# Fitting an antibody to Immunity protein 8

The site on Immunity protein 8, from a Chryseobacterium polymorphic toxin system, poses a mixed chemical problem. A helix and nearby loops present hydrophobic side chains among charges and exposed backbone, so a binder must cover the greasy surface without stranding polar groups.

Target: MALPKKTSKIITVNNIKYSWMASGNDDIIYLIICLKESPGQKLLASFNYVNIFENDIVEVQIIPSIVKQVIEYAINKGWNPYKKGKEFNIGTMNDLINYTT

Starting antibody Fv: VH: EVKLEESGGGLVQPGGSMKLSCVASGFTSDVYVINWVRQSPEKGLEWVAEIPNLERKSVTYYAESVKGRFTISSDKSKRSVYLQMNNLRAEDTGIYFCSLLLNGFDYWGQGTLVTVSS VL: QAVVTQESALTTSPGETVTLTCRSSTGDEGVSHTYNWVQEKPDHLFTGLIGGNDNRMPGVPARFSGSLIGDKAALTITGAQTDDEAIYFCALVNVYYKVFGGGTKLTVL

The two are predicted to dock like this:
Amino acid sequence: MALPKKTSKIITVNNIKYSWMASGNDDIIYLIICLKESPGQKLLASFNYVNIFENDIVEVQIIPSIVKQVIEYAINKGWNPYKKGKEFNIGTMNDLINYTT
Amino acid sequence: EVKLEESGGGLVQPGGSMKLSCVASGFTSDVYVINWVRQSPEKGLEWVAEIPNLERKSVTYYAESVKGRFTISSDKSKRSVYLQMNNLRAEDTGIYFCSLLLNGFDYWGQGTLVTVSS
Amino acid sequence: QAVVTQESALTTSPGETVTLTCRSSTGDEGVSHTYNWVQEKPDHLFTGLIGGNDNRMPGVPARFSGSLIGDKAALTITGAQTDDEAIYFCALVNVYYKVFGGGTKLTVL
């Protein structure tokens, strides 16, 4: 099922278009991703709002560079965006993201 | 063509130390995951450690059997990954492979033999 | 910790369809997992076959396919060849770790 057009954004990664949206809840940001066209299973990632990076407290904001890294990492862990099925939950991604790119 | 080459294996006494290397080439992606996996007659294939390719923060994961004794690290400029093995035990004997998760695919090297024996 | 279980050995004949299975003792990690399949041939030659349950690696013959059947992962070889005689490992993969099964020795007679 495709993401809502009004609240989702589009990103191109390796010449493939994805729809994505982020929503906060208490201390957690949820990022949901699927193919733009003919979506299969959705990808779900979670982020704590606050991250510790090199002894600094950094507030997490979901930007395109983070979305790209989540997509690529999830594919490496077996997410198949073309496959129909249940949502693929990749888990908490705070420690796996390079925030400076 | 993706290639992985391990090196650094050999004979070592129990309690000793050894450092393995893995050089990865033949791809351009900046997002990949390198694992160390070992094979022994007694335990078959056993995952040992993992390091995702992260530029500023290295997140590392270890099998419980090696925690505190093994350290995985990388040198991104050389596309190299290392496994520092300390306080080696007989049960660490095996063929050590690096494997690469890239674009959802699992590539393997040829392995390097580690023998821990008195 | 998860335990991944495979048949220890299977025998087939050239031209036959054979299915190898793989299951995990646990599935409640709070994260999703997938299964990879890897072939081992003599002198410890490992080749990845399937990633993400069903995604065939480039260069792997089309006779190899991966699937999920209920709570198991499956590797199906449609039209087995004598060159398919090998040991086949499945691995459970998630964001944190990987767990290998014991491997299935496939004999093609």

Numbering is sequential along each chain. All structures here are modeled, so every effect on binding is a prediction rather than a measurement.

At the start, heavy-chain Val33 and Pro52 and light-chain Val95 surround target Tyr73. Heavy-chain backbone groups hydrogen-bond to target Asn76, heavy-chain Glu50 pairs with target Lys77, and light-chain Ser32 lies along target Phe88 and Asn89. Each candidate is made from the template, the best design so far, and compared with it.

## Light-chain V31Y and V95I

Light-chain Val31 grazes target Asn89, Ile90 and Gly91, while Val95, in CDR-L3, rests against target Tyr73 and Ile90. The candidate is predicted to bind better and becomes the template.

Ile95 gives up a backbone hydrogen bond to target Tyr73 but extends its packing to Gly91 and Leu96, while Tyr31 stays marginal. Fuller hydrophobic coverage is a plausible reason, though neither swap is isolated.

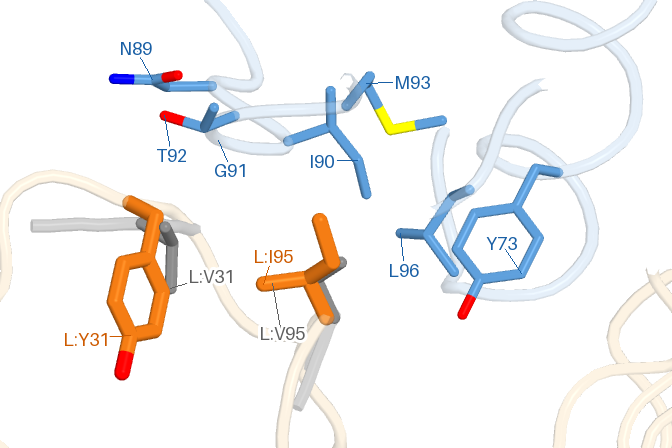
Light-chain V31Y and V95I, with old side chains gray, new ones orange, and target residues including Tyr73, Ile90 and Leu96 blue. The close-ups each come from a single predicted structure, whose polar contacts are dashed; the text follows the consensus of the predictions, so the two can differ.

## Heavy-chain V33I and light-chain G30K

Heavy-chain Val33, in CDR-H1, leans on target Tyr73, and the backbone of light-chain Gly30 hydrogen-bonds to target Asn89. Together the swaps are predicted to improve binding, and both are kept.

Ile33 stays on the ring, while Lys30 loses the hydrogen bond. Light-chain Tyr31 settles onto target Gly91, and the heavy-chain Glu55 backbone bonds to target Asn98, so the benefit may be distributed.

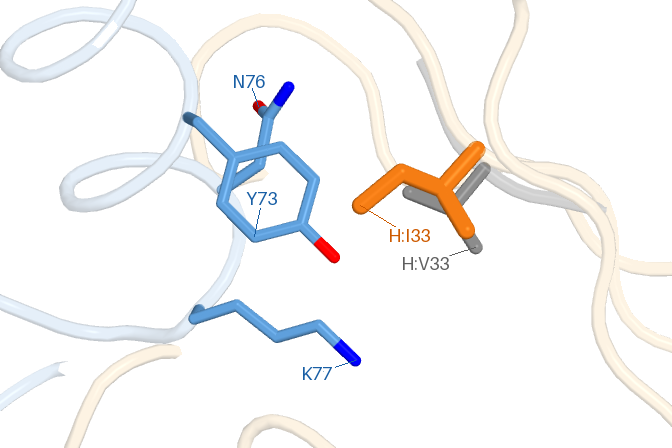
Heavy-chain V33I beside target Tyr73, Asn76 and Lys77.

## Heavy-chain P52A and L54V

In CDR-H2, Pro52 contacts target Tyr73 and Leu96, and Leu54 also meets that leucine. This candidate is inferior by the score, so the template stands.

Both smaller side chains only skim the target, and heavy-chain Glu55 loses its backbone bond. In this template, the loop apparently cannot compensate for thinner packing.

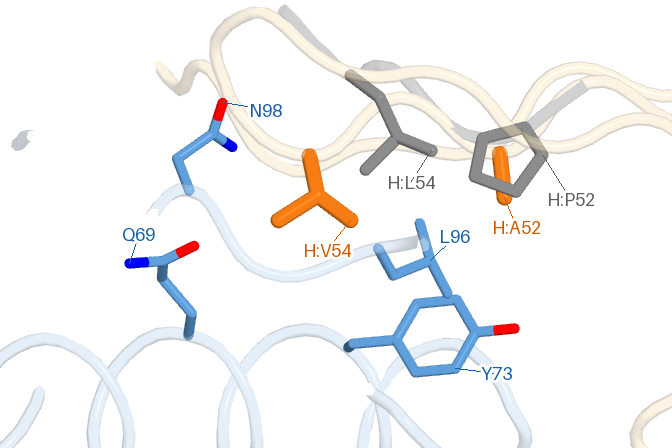
Heavy-chain P52A and L54V near target Tyr73 and Leu96, with the old binder laid onto the new pose.

## Heavy-chain L101N and G104I

In CDR-H3, Leu101 brushes target Asn76, and Gly104 bonds to it through its backbone. The pair is predicted to bind far worse and is dropped.

Asn101 remains peripheral, while Ile104 keeps the bond and adds packing against target Ile75 and Gly78. These contacts do not explain the loss; a branched residue may strain a loop shaped around glycine.

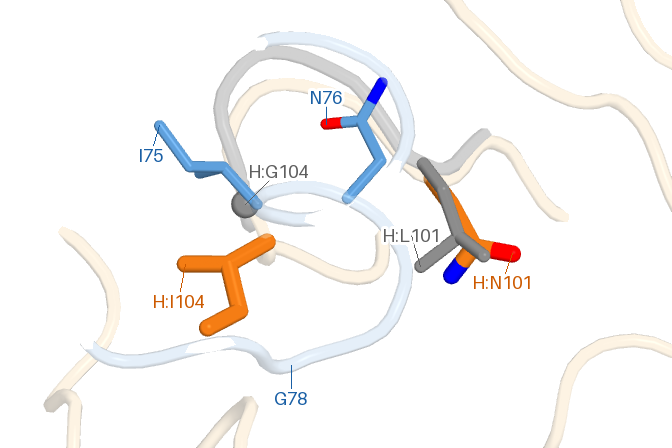
Heavy-chain L101N and G104I with target Ile75, Asn76 and Gly78.

## Heavy-chain L101D and light-chain D54G

Heavy-chain Leu101 lies at the edge of target Asn76. Light-chain Asp54, in CDR-L2, hydrogen-bonds to target Asn80 and forms a salt bridge with Lys83. These swaps are predicted to impair binding severely, and neither is kept.

Asp101 presses against target Asn76, but Gly54 has no lasting contact and the pose shifts. Losing the salt bridge or partly burying a carboxylate could be responsible.

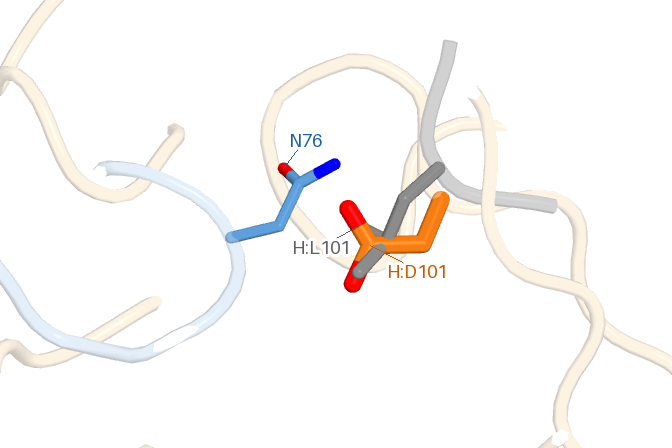
Heavy-chain L101D near target Asn76, with the old binder superposed on the new pose.

## Heavy-chain K57R and light-chain N94G

Heavy-chain Lys57, in CDR-H2, hydrogen-bonds to the target backbone at Asn94, Asp95 and Ile97. Light-chain Asn94 uses its own backbone to bond to target Lys77. Far superior by the score, this candidate becomes the template.

Arg57 keeps those bonds, adds others to target Asn51 and the Ile52 backbone, and lies against Phe53 and Asp95. Neighboring heavy-chain Arg56 gains a salt bridge with target Glu54. The broad guanidinium group probably links target segments that lysine cannot span, although Gly94, which retains its backbone bond, may contribute.

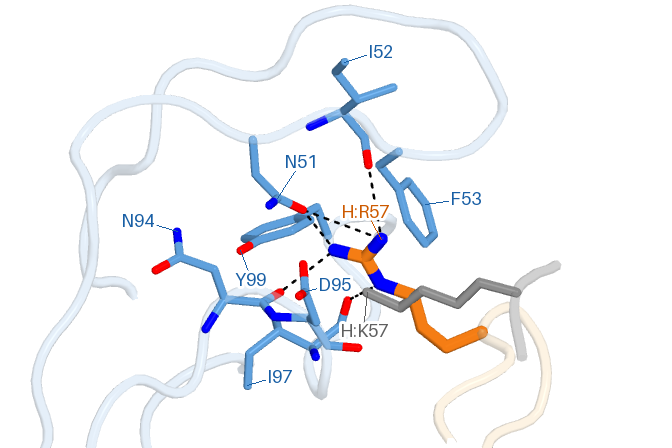
Heavy-chain K57R among target Asn51, Ile52, Phe53, Asn94, Asp95 and Ile97.

## Heavy-chain R56K and N103G

Arg56 lies across target Phe53 and pairs with Glu54, while the Asn103 backbone bonds to target Asn76. The candidate is predicted to bind worse and is set aside.

Gly103 preserves the bond, but Lys56 moves to target Thr100, and heavy-chain Arg57 loses part of its network. Positive charge alone seems not to reproduce arginine's contacts.

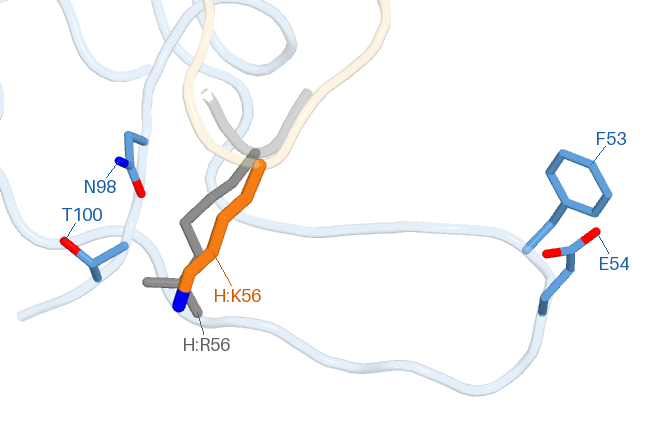
Heavy-chain R56K with target Phe53, Glu54 and Thr100.

## Heavy-chain L54V and light-chain D54S

Heavy-chain Leu54 sits against target Leu96, and light-chain Asp54 pairs with target Lys83. By the score, the result is far inferior, leaving the template unchanged.

Val54 still reaches the leucine, whereas Ser54 loses the salt bridge. Heavy-chain Arg56 also parts from target Glu54. The missing charge pairs are the likelier cause.

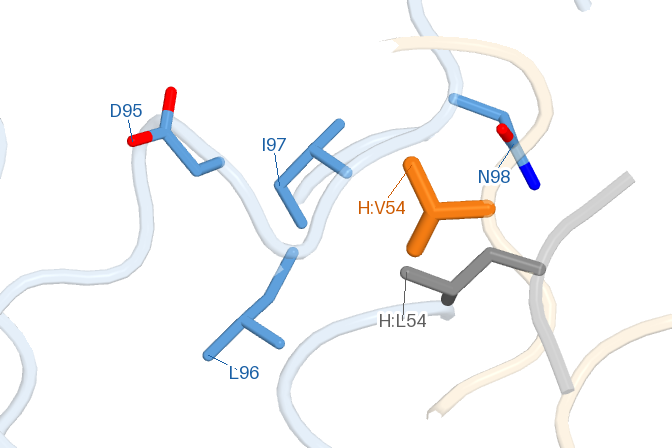
Heavy-chain L54V beside target Asp95 and Leu96.

## Heavy-chain P52A and L54V on the current template

These swaps recur with heavy-chain Arg57 and light-chain Gly94 in place. Pro52 and Leu54 still cover target Leu96, with the proline also on Tyr73. Predicted binding is about the same, and the template stays.

Ala52 holds target Tyr73, Val54 disengages, and heavy-chain Arg56 loses its salt bridge. However, heavy-chain Asn53 now packs against target Leu96 and bonds to its backbone. That compensation may explain why the same swaps cost less here.

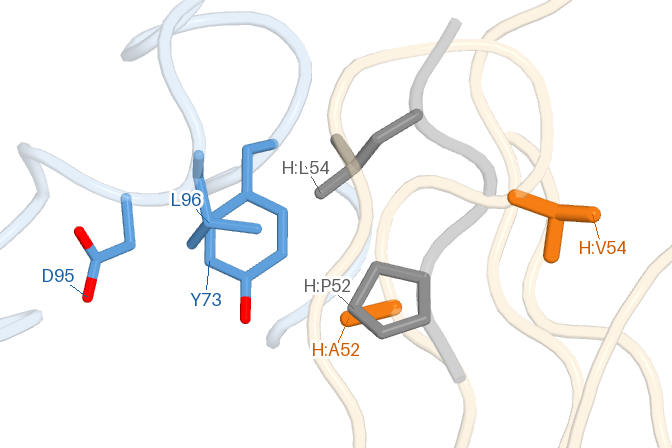
Heavy-chain P52A and L54V with target Tyr73, Asp95 and Leu96.

## Heavy-chain Y32K and light-chain Y96F

Heavy-chain Tyr32 grazes target Asn76, and light-chain Tyr96 skims target Ile90, Gly91 and Thr92. Replacing them is predicted to impair binding, so both tyrosines stay.

Neither new residue keeps a stable contact, and heavy-chain Leu54 and Arg56 release target Leu96 and Glu54, respectively. The tyrosines may help indirectly by positioning the binding loops.

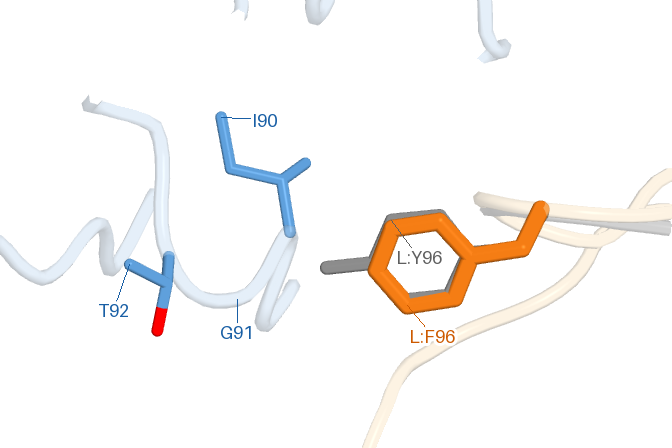
Light-chain Y96F near target Ile90, Gly91 and Thr92.

## Heavy-chain R57I and light-chain S32I

Heavy-chain Arg57 links the target's Asn51 strand to its Asp95 loop. Light-chain Ser32, in CDR-L1, rests on target Phe88 and bonds to the Asn89 backbone through both its hydroxyl and its backbone. The candidate is predicted to bind far worse and is discarded.

The pose shifts, putting Ile57 on target Tyr82 and Ile32 on target Tyr73. Isoleucine's side chain cannot hydrogen-bond, so the swaps probably remove anchors that set the orientation.

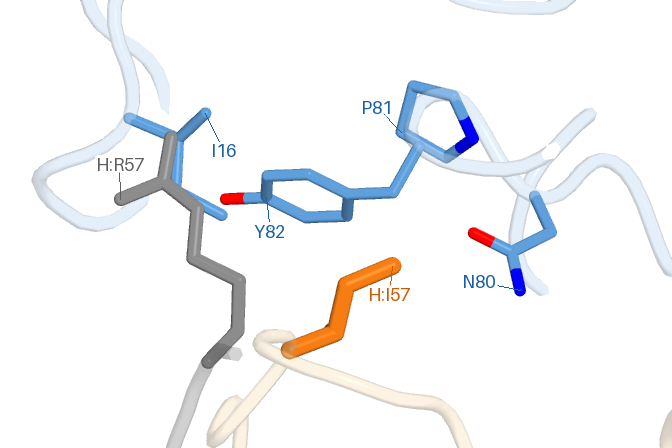
Heavy-chain R57I near target Pro81 and Tyr82, with the old binder laid onto the new pose.

## Light-chain K30V and D54Q

Lys30 makes glancing contact with target Asn89, while Asp54 pairs with target Lys83. This combination is inferior by the score and is not carried forward.

In a shifted pose, Val30 has no steady partner and Gln54 only brushes target Tyr82. As with glycine and serine at light-chain 54, lost negative charge is a reasonable suspect.

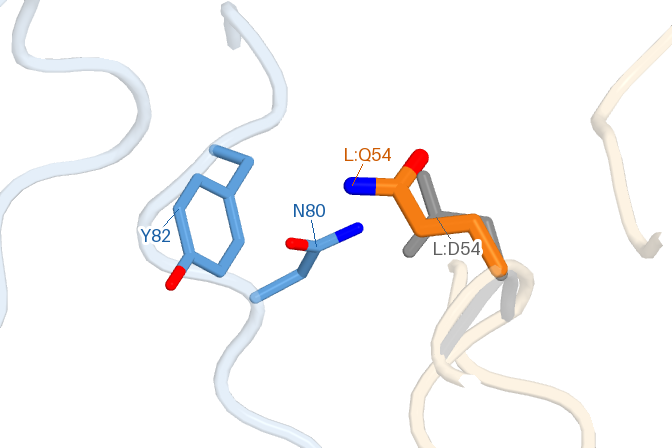
Light-chain D54Q near target Asn80 and Tyr82, with the old binder superposed on the new pose.

## Heavy-chain R56D and light-chain S32G

Heavy-chain Arg56 engages target Phe53 and Glu54, and light-chain Ser32 holds target Phe88 and Asn89. The swaps are predicted to impair binding greatly, and the template is retained.

The antibody shifts, leaving Asp56 unpartnered and Gly32 just reaching target Asn14, while heavy-chain Arg57 loses hydrogen bonds. Repulsion from target Glu54 and the missing serine hydroxyl could both matter.

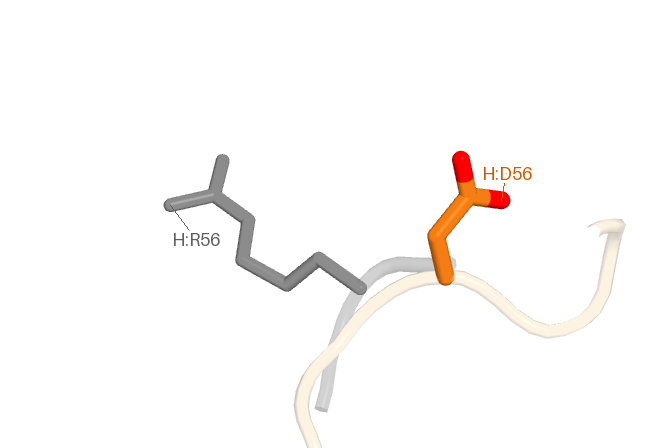
Heavy-chain R56D, with the old binder laid onto the new pose and no target residue close enough to draw.

## Light-chain T34S and N55D

Thr34 hydrogen-bonds to the target Lys77 backbone and sits against Gly78, while Asn55 lightly touches target Asn80 and Lys83. Predicted to bind far worse, this candidate is dropped.

Asp55 gains a salt bridge with target Lys83, but Ser34 disengages and some heavy-chain contacts vanish. Threonine's methyl group may orient its hydroxyl, and the added charge pair evidently does not rescue the design.

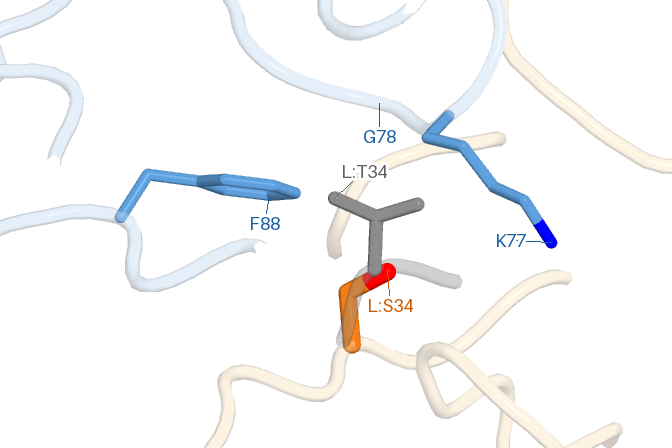
Light-chain T34S beside target Lys77, Gly78 and Phe88.

## Heavy-chain E50T and light-chain Y31P

Heavy-chain Glu50 forms a salt bridge with target Lys77, and light-chain Tyr31 covers target Asn89 and Gly91. The candidate is far inferior by the score and is not kept.

No reliable pose emerges, so new contacts cannot be assigned. Threonine removes the lysine's countercharge, and proline may distort CDR-L1.

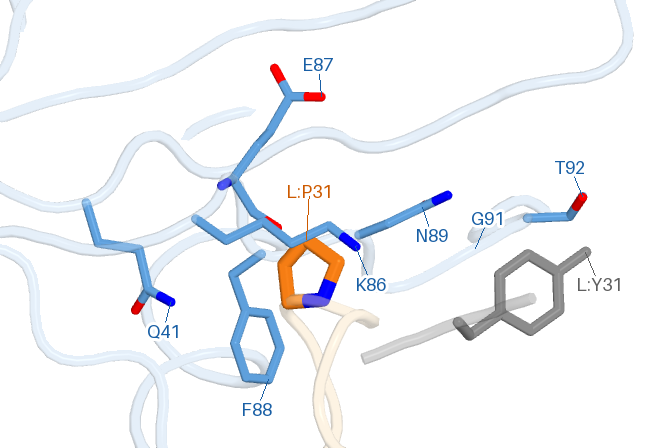
Light-chain Y31P near target Phe88, Asn89 and Gly91, with the variant laid onto the earlier design's pose.

## The resulting design and what the target wants

The best design is the candidate that introduces heavy-chain K57R and light-chain N94G. It also carries heavy-chain V33I and light-chain G30K, V31Y and V95I. It is predicted to bind far better than the start, with a confidently modeled interface.

Final Fv: VH: EVKLEESGGGLVQPGGSMKLSCVASGFTSDVYIINWVRQSPEKGLEWVAEIPNLERRSVTYYAESVKGRFTISSDKSKRSVYLQMNNLRAEDTGIYFCSLLLNGFDYWGQGTLVTVSS VL: QAVVTQESALTTSPGETVTLTCRSSTGDEKYSHTYNWVQEKPDHLFTGLIGGNDNRMPGVPARFSGSLIGDKAALTITGAQTDDEAIYFCALVGIYYKVFGGGTKLTVL

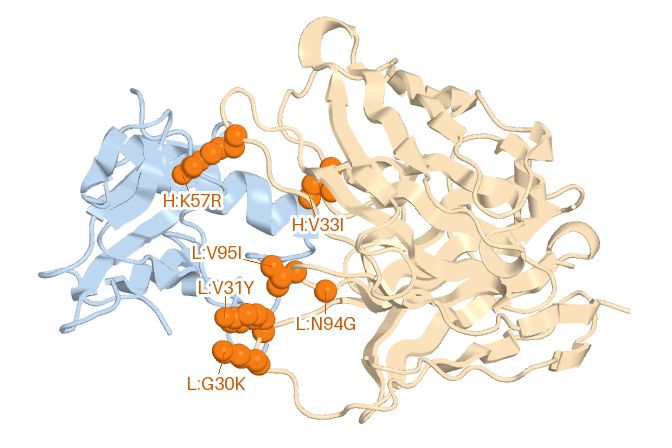
The final complex, with the target pale blue, the binder pale orange and side chains that differ from the start as orange spheres.

Because the swaps come in pairs, individual preferences remain inferences. On the heavy chain, the predictions favor arginine at 57 to link the target's strand and loop, supported by Arg56 near target Glu54. They favor acids facing the target's lysines: heavy-chain Glu50 for Lys77 and light-chain Asp54 for Lys83.

Hydrophobic side chains at heavy-chain 33, 52 and 54 and light-chain 95 suit target Tyr73, Phe88, Ile90 and Leu96, though trimming 52 and 54 can be tolerated. Exposed target backbone at Asn89 and Lys77 suits the hydroxyls of light-chain Ser32 and Thr34, while target Asn76 is held by heavy-chain backbone at 31, 103 and 104.

The predictions argue against stripping these polar anchors, neutralizing the acids, replacing both heavy-chain Tyr32 and light-chain Tyr96, or remodeling CDR-H3 with polar residues at 101 and bulk at 104.